Mutating a minibinder against bacterial ribosomal protein bS18

The binder covered a helical face of bS18, a protein of the small ribosomal subunit, along with the neighboring loops. Lysines and arginines dominated this surface, surrounding a greasy patch of valine, methionine and phenylalanine.

Target sequence: MIKNCPFCQEKDLEINYQDTETLFRFTSGQAKIITPKRTGVCAKHQRQLAKAIKRARVMGLMPFIRK

Starting binder, 94 residues: GLSEEIQERIIQLIINFILAYNEGEEEGEPFSPEEFEEFLDLILERLRMEGLSKKARRLVARSVRRILKEHGGKLSPSVMAEVREVVEEVKKAN

Structure prediction before any mutation:
Amino acid sequence: MIKNCPFCQEKDLEINYQDTETLFRFTSGQAKIITPKRTGVCAKHQRQLAKAIKRARVMGLMPFIRK
Amino acid sequence: GLSEEIQERIIQLIINFILAYNEGEEEGEPFSPEEFEEFLDLILERLRMEGLSKKARRLVARSVRRILKEHGGKLSPSVMAEVREVVEEVKKAN
Repeated sequence: MIKNCPFCQEKDLEINYQDTETLFRFTSGQAKIITPKRTGVCAKHQRQLAKAIKRARVMGLMPFIRK
Repeated sequence: GLSEEIQERIIQLIINFILAYNEGEEEGEPFSPEEFEEFLDLILERLRMEGLSKKARRLVARSVRRILKEHGGKLSPSVMAEVREVVEEVKKAN
């Protein structure tokens, strides 16, 4: 793939819910997941990223959305 | 018996699950049935690693489902009281 998805260039990548430093790069200042149009994340990895972020929130590792 | 630290962990994990569930409902991204089961299993595995018996973990799972069915994802003093009662029943089951 020629797209600039940050995750597509890494072989055997599994997006880890415990790697909050990486996950925080894909959340806004209000802790919302940034849209793929802005991050360039492909649909496959966006689903994995969203799931990992949800897991991290459940485990108390990342904040919930601020309103 | 369960240490106070583990009792607090049970409370925190249940509360976090309820809050995450409510956030999904309010933001229009509810847990899919698969996500619900996966996230619940994640909590139960954490509790297994903390030393909770299978019987106690099943009690937690049933209690989370019951609380969400009866109260939705709204956190209230009555939900907090039910969560604390879950901990007391877990102490008996463990």

All structures and binding outcomes here were computed, not measured. Initially, binder helix 1 lay against target R57, M59, F64 and I65, while helix 2 met target Y17 and the helical stretch from K51 to M59. Each step mutated the best design so far, the incumbent.

The first step was N16M/L19W/E35W/L42Y. On helix 1, N16 grazed target residues R57 to G60 and F64, and L19 packed against F64. On helix 2, E35 paired with target K54, and L42 rested on Y17, R55 and M59. The variant behaved as a compromised binder in the prediction. It could not be docked reliably, perhaps because added bulk came with the loss of a salt bridge.

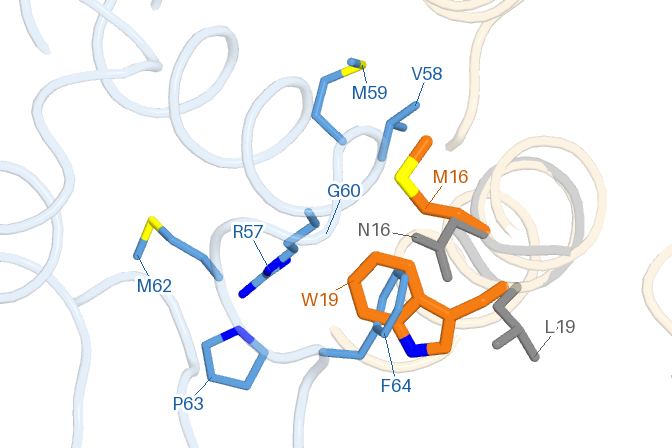
N16M and L19W, overlaid on the earlier pose near target R57, V58, M59 and F64, with old side chains gray, new ones orange and target residues blue. Dashes in these pictures mark polar contacts in a single prediction; the discussion ignores those that don't recur across predictions.

A20M lengthened a helix 1 side chain that touched target F64. The modelled variant looked neither better nor worse than the incumbent, which stayed. Its placement was uncertain, so I could not tell what methionine touched.

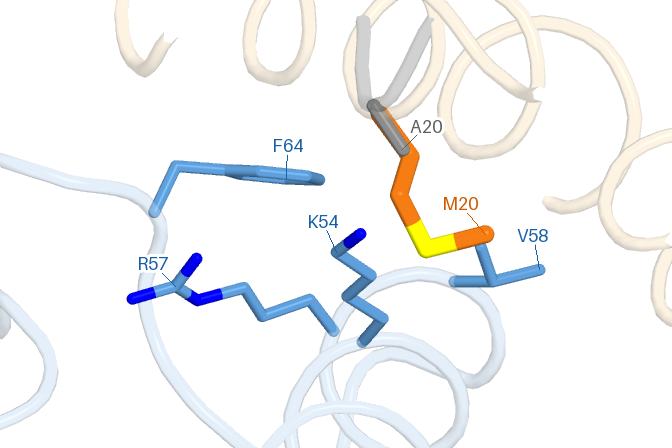
A20M, overlaid on the earlier pose near target K54, R57, V58 and F64.

F39H/L42Q changed helix 2, where F39 lay on target K54, R55 and V58, and L42 on Y17, R55 and M59. In predicted binding, the advantage went to the incumbent. No trustworthy pose emerged; polar replacements probably covered V58 and M59 poorly.

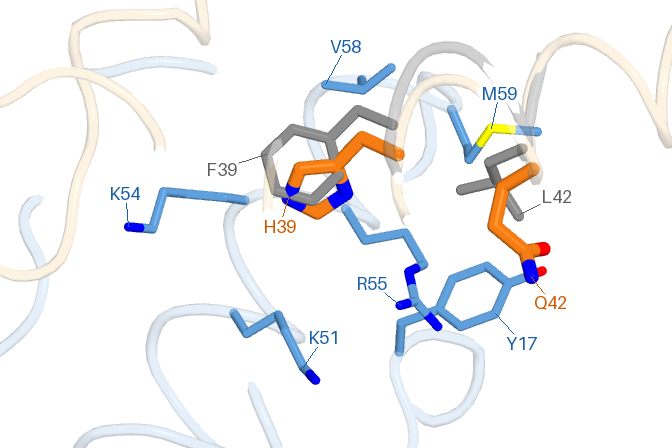
F39H/L42Q beside target Y17, K54, R55, V58 and M59.

I10T/A20V altered helix 1 at I10, which had no lasting target contact, and A20, on target F64. Judged against the incumbent, it conferred improved predicted binding and was carried forward. V20 reached target R57 and V58 as well as F64, and binder E26 gained a salt bridge to K67, though binder E27 loosened from I65. Valine plausibly filled a small hollow, but its effect was not separated from that of T10, which made no steady contact.

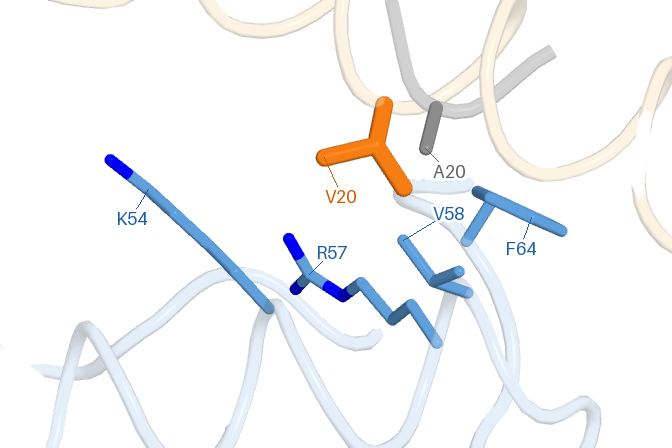
A20V among target K54, R57, V58 and F64.

Next came E26D/E27M/L42I/R46T. E26 paired with target K67, E27 brushed K32 and I65, L42 now lay on R55 and M59, and R46 on M59. With these mutations, the binder was expected to bind worse. D26 lost the salt bridge, perhaps for lack of reach, and I42 lost M59. T46 still touched M59, and binder I43 picked up V58, apparently without compensating.

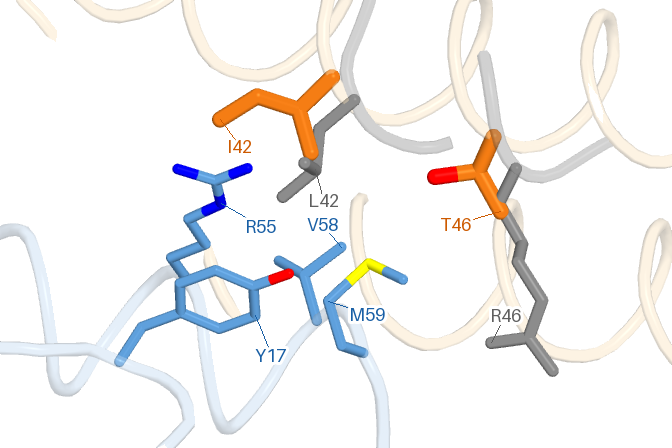
L42I and R46T near target Y17, R55, V58 and M59.

F39L trimmed the helix 2 ring lying against target K54 and R55. The variant behaved as an improved binder in the model and became the incumbent. L39 kept R55, while binder E35 regained its salt bridge to K54. A smaller hydrophobic side chain may have let the helix settle more comfortably.

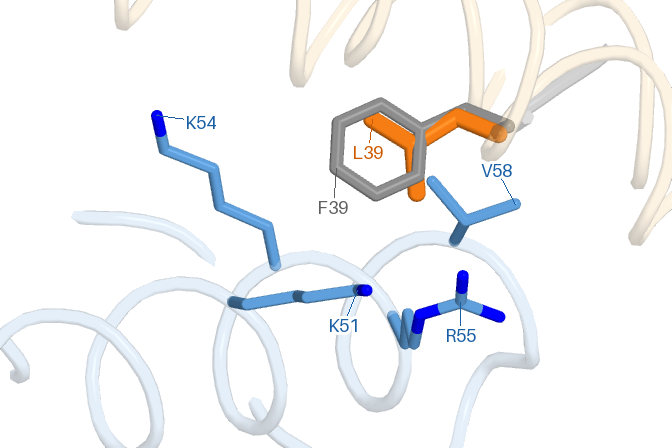
F39L beside target K51, K54, R55 and V58.

N16E/E35R/L42F/R46D followed. N16 hydrogen-bonded to the backbone of target V58 and touched F64, E35 paired with K54, L42 met Y17, R55 and M59, and R46 lay on M59. The variant looked like a far worse binder in the prediction, with no dependable pose. Glutamate cannot donate a hydrogen bond as asparagine does, and R35 would face a lysine, though neither explanation was tested alone.

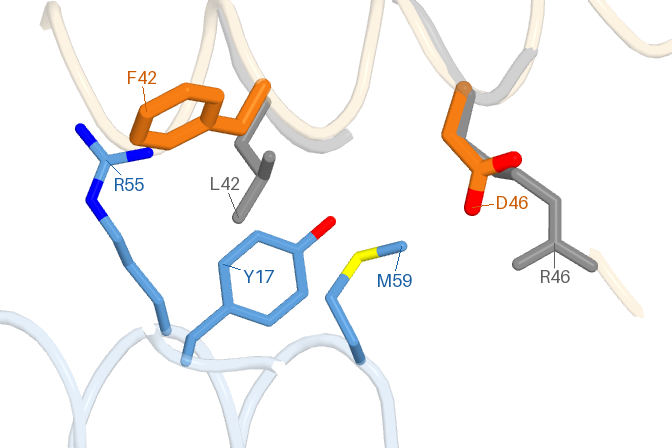
L42F and R46D, overlaid on the earlier pose near target Y17, R55 and M59.

E23A/E38Q removed two acids. On helix 1, E23 formed a salt bridge to target R57, packed against F64 and I65, and hydrogen-bonded to the I65 backbone; on helix 2, E38 paired with K51 and R55. The predicted advantage lay heavily with the incumbent. A23 held none of those contacts, and Q38 managed only a hydrogen bond to R55. Losing negative charge against such a basic surface was probably costly.

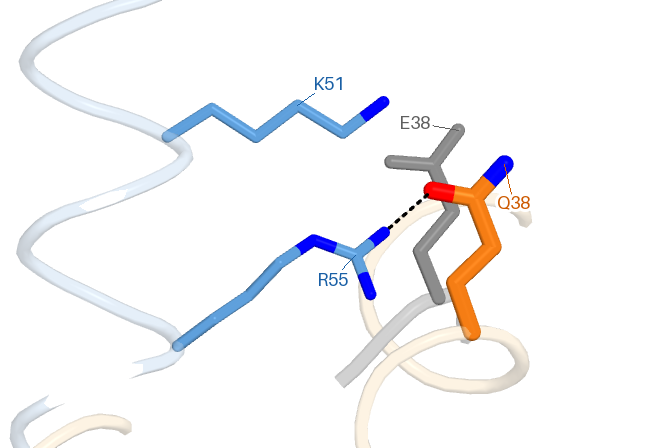
E38Q facing target K51 and R55.

L39Y replaced the leucine resting on target R55. Against the incumbent, it conferred sharply diminished predicted binding, and the pose became unreliable. Since leucine had also beaten phenylalanine, the site seemed to disfavor rings, with tyrosine's hydroxyl possibly adding to the strain.

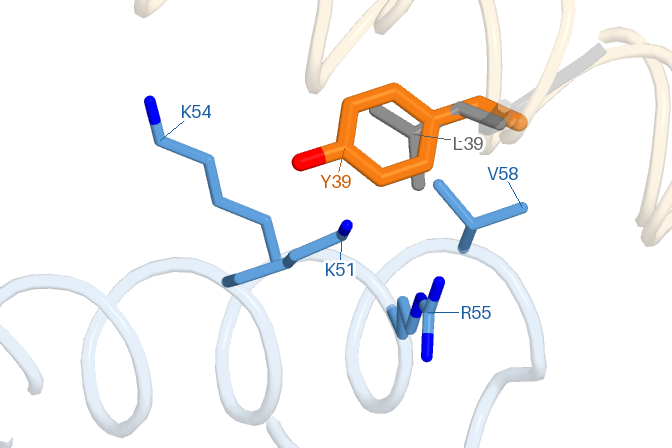
L39Y near target K51, K54, R55 and V58.

E27M/F31Y changed E27, by now paired with target K32 and lying on I65, and F31, a loop residue without steady target contact. With both made, the binder was expected to bind far worse. M27 only skimmed K32, Y31 found no partner, and binder V20 lost R57, although binder I43 gained V58. The missing acid was a likely cause, but tyrosine may also have disturbed the loop.

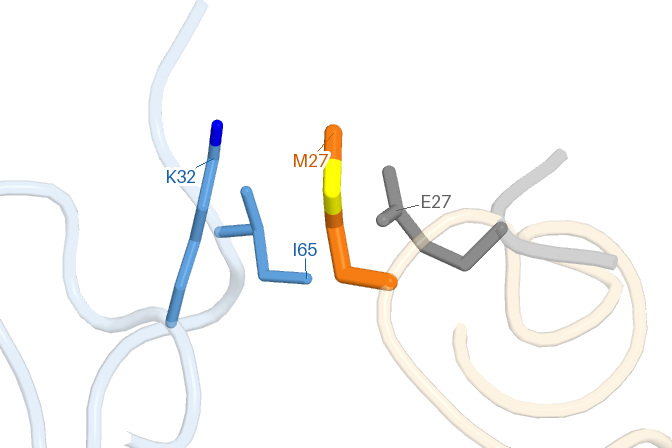
E27M near target K32 and I65.

L59V shortened a binder helix 3 residue that lay clear of the interface. The variant behaved as the incumbent's equal in the prediction and was not kept. Valine stayed out of contact too.

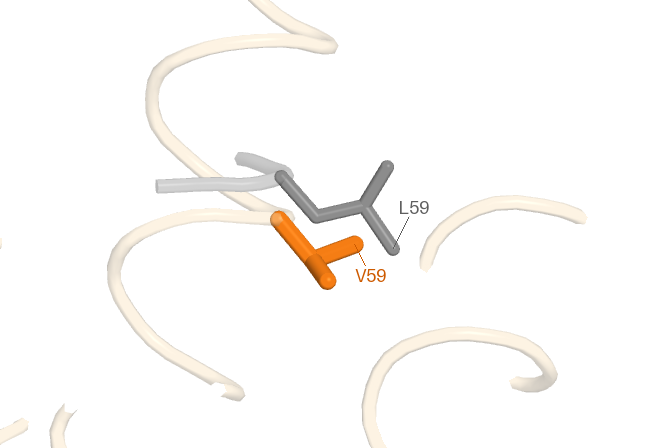
L59V, with no target residue close enough to be drawn.

In L19W/E29S/E38Q/L42D, L19 had packed against target F64, loop residue E29 had grazed K54, E38 had paired with K51 and R55, and L42 had covered Y17, R55 and M59. The modelled variant looked much worse than the incumbent and had no credible placement. Putting aspartate against M59 while neutralizing E38 might explain that, though the other mutations could have contributed.

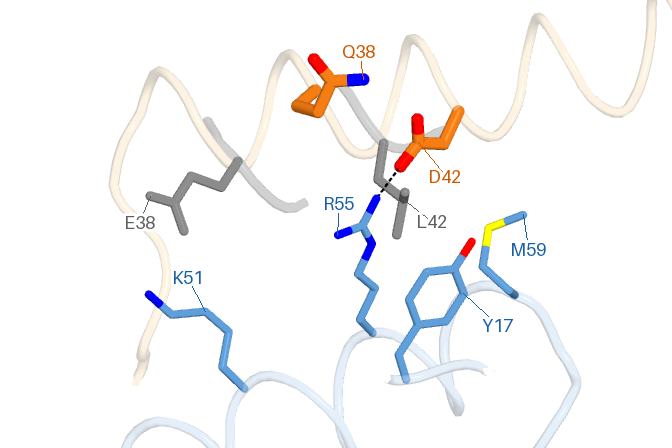
L42D and E38Q near target Y17, K51, R55 and M59.

E27G deleted the side chain that paired with target K32 and touched I65. The computed comparison favored the incumbent. Glycine lost both contacts, although binder I43 gained V58. This isolated mutation suggested that the glutamate mattered, with glycine's poor helix propensity a possible further cost.

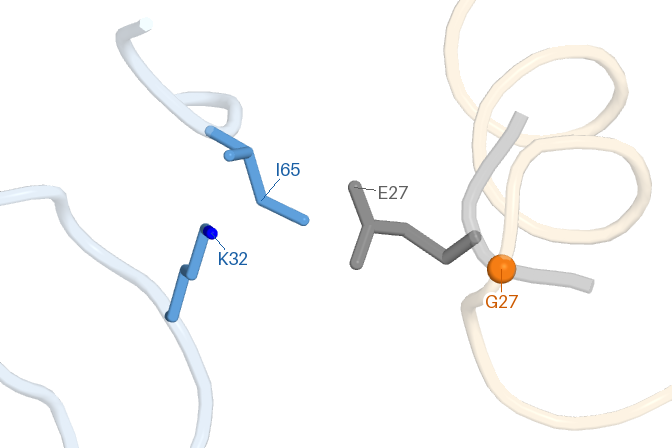
E27G beside target K32 and I65.

L19Q/K91N changed the leucine on target F64 and a helix 4 lysine outside the interface. Judged against the incumbent, it improved predicted binding and was adopted. Q19 still lay on F64, and N91 made no steady contact, so the contacts did not explain the gain. Removing a positive charge might have helped against a basic target.

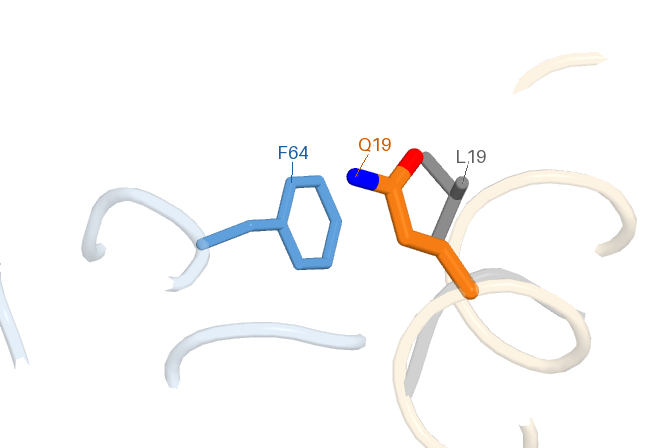
L19Q against target F64.

F17L/G24Q altered helix 1, where binder F17 just reached target V58 and G24 had no lasting contact. The variant was expected to bind about equally well, so the incumbent remained. L17 and Q24 engaged no more than their predecessors. Elsewhere, binder E26 gained target I65 and E27 traded K32 for I33, while V20 lost R57; these changes apparently balanced out.

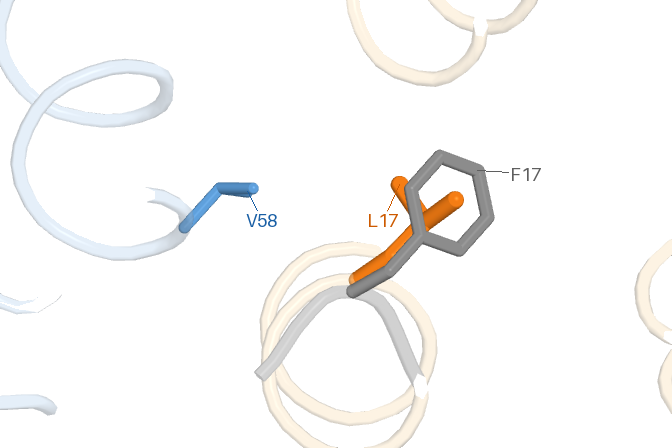
Binder F17L near target V58.

E5A/Q19M/G24Q/L42W combined two positions without steady contacts, E5 and G24, with Q19 on target F64 and L42 on Y17, R55 and M59. It behaved as an improved binder in the prediction and took over as incumbent. A5 stayed clear, M19 kept F64, Q24 hydrogen-bonded to K54, and W42 retained leucine's partners. Binder L13, E23 and E26 added packing on target V58, R57 and I65, respectively, while the E27–K32 and E35–K54 salt bridges disappeared. The broad indole may have covered its site more fully, but the gain belonged to the whole set.

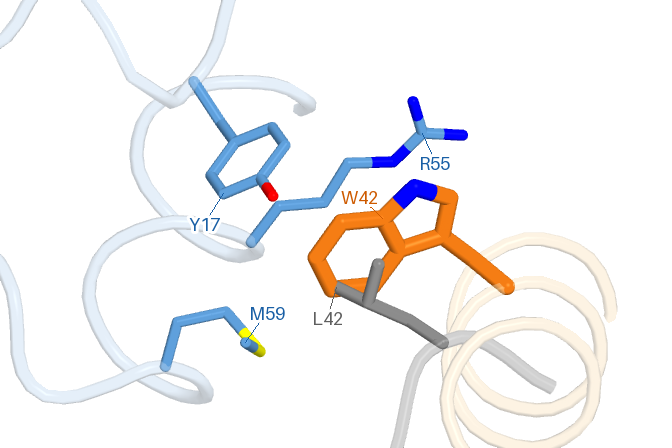
L42W against target Y17, R55 and M59.

N22R/W42L changed N22, a helix 1 residue with no steady target contact, and reverted the tryptophan on target Y17, R55 and M59. The modelled variant looked like a worse binder. L42 kept the same partners and R22 found none. Binder E35 and E38 recovered salt bridges to K54 and R55, but the added packing by L13, E23 and E26 vanished. That fitted a role for tryptophan in seating the binder, though the extra positive charge could also have hurt.

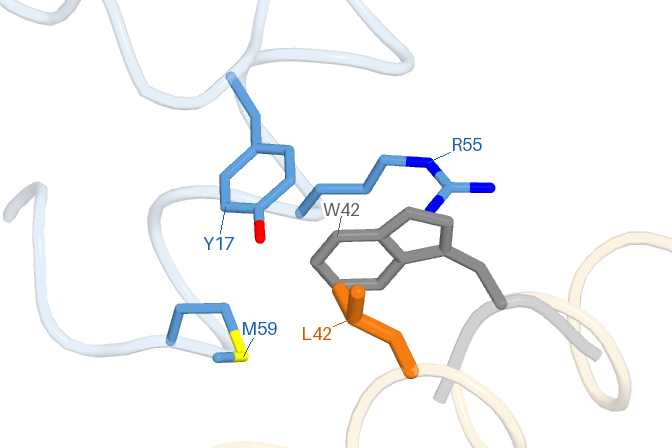
W42L beside target Y17, R55 and M59.

V20W/E26D/F31Y/I43L came next. V20 nestled among target K54, R57, V58 and F64; E26 engaged K32, I65 and K67; F31 now lay on K54; and I43 touched V58. Predicted binding strongly favored the incumbent. The pose shifted: W20 lost R57 and V58, D26 lost its former partners, Y31 left K54, and L43 scarcely reached V58. Tryptophan was probably too large for the hollow, though it was not tested alone.

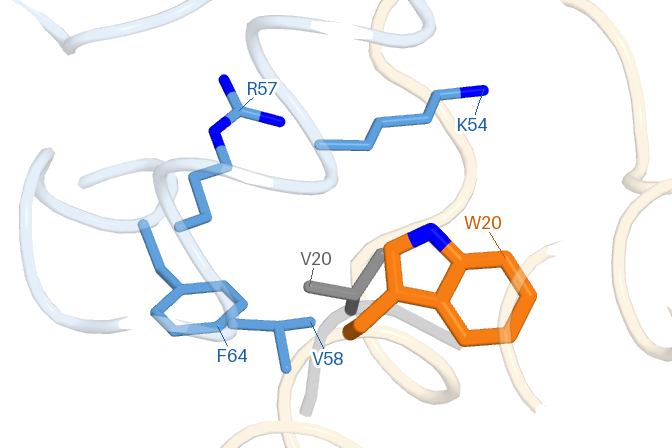
V20W among target K54, R57, V58 and F64.

The best design overall therefore carried E5A/I10T/L19M/A20V/G24Q/F39L/L42W/K91N. It was predicted to bind far better than the start, with a confidently modelled interface.

Final sequence: GLSEAIQERTIQLIINFIMVYNEQEEEGEPFSPEEFEELLDWILERLRMEGLSKKARRLVARSVRRILKEHGGKLSPSVMAEVREVVEEVNKAN

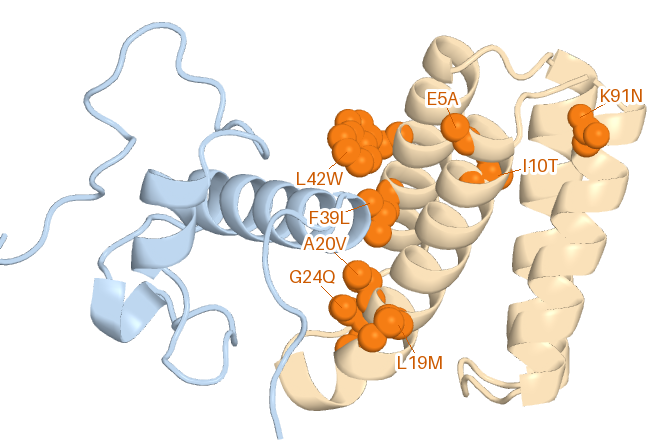
The whole final complex, with the target pale blue, the binder pale orange and side chains that differ from the start as orange spheres.

For this target, the predictions favored well-fitted hydrophobic cover over V58, M59 and F64. On the binder, that meant compact valine at 20, leucine at 39 and tryptophan at 42 against target Y17, R55 and M59, supported by L13 and I43. Binder position 19 accepted leucine, glutamine or methionine against F64. Around this core, they favored glutamates at binder positions 23, 26 and 27, reaching target R57, K67 and the backbones of I33 and I65, with binder N16 hydrogen-bonding to the V58 backbone and Q24 to K54.

The predictions argued against rings at 39 and against removing the acid at 27. Less certainly, because these came only in combinations, they disfavored tryptophan at 19 or 20, small polar or acidic residues at 42, shortening E23 or E26, neutralizing E38, and adding positive charge to the binder.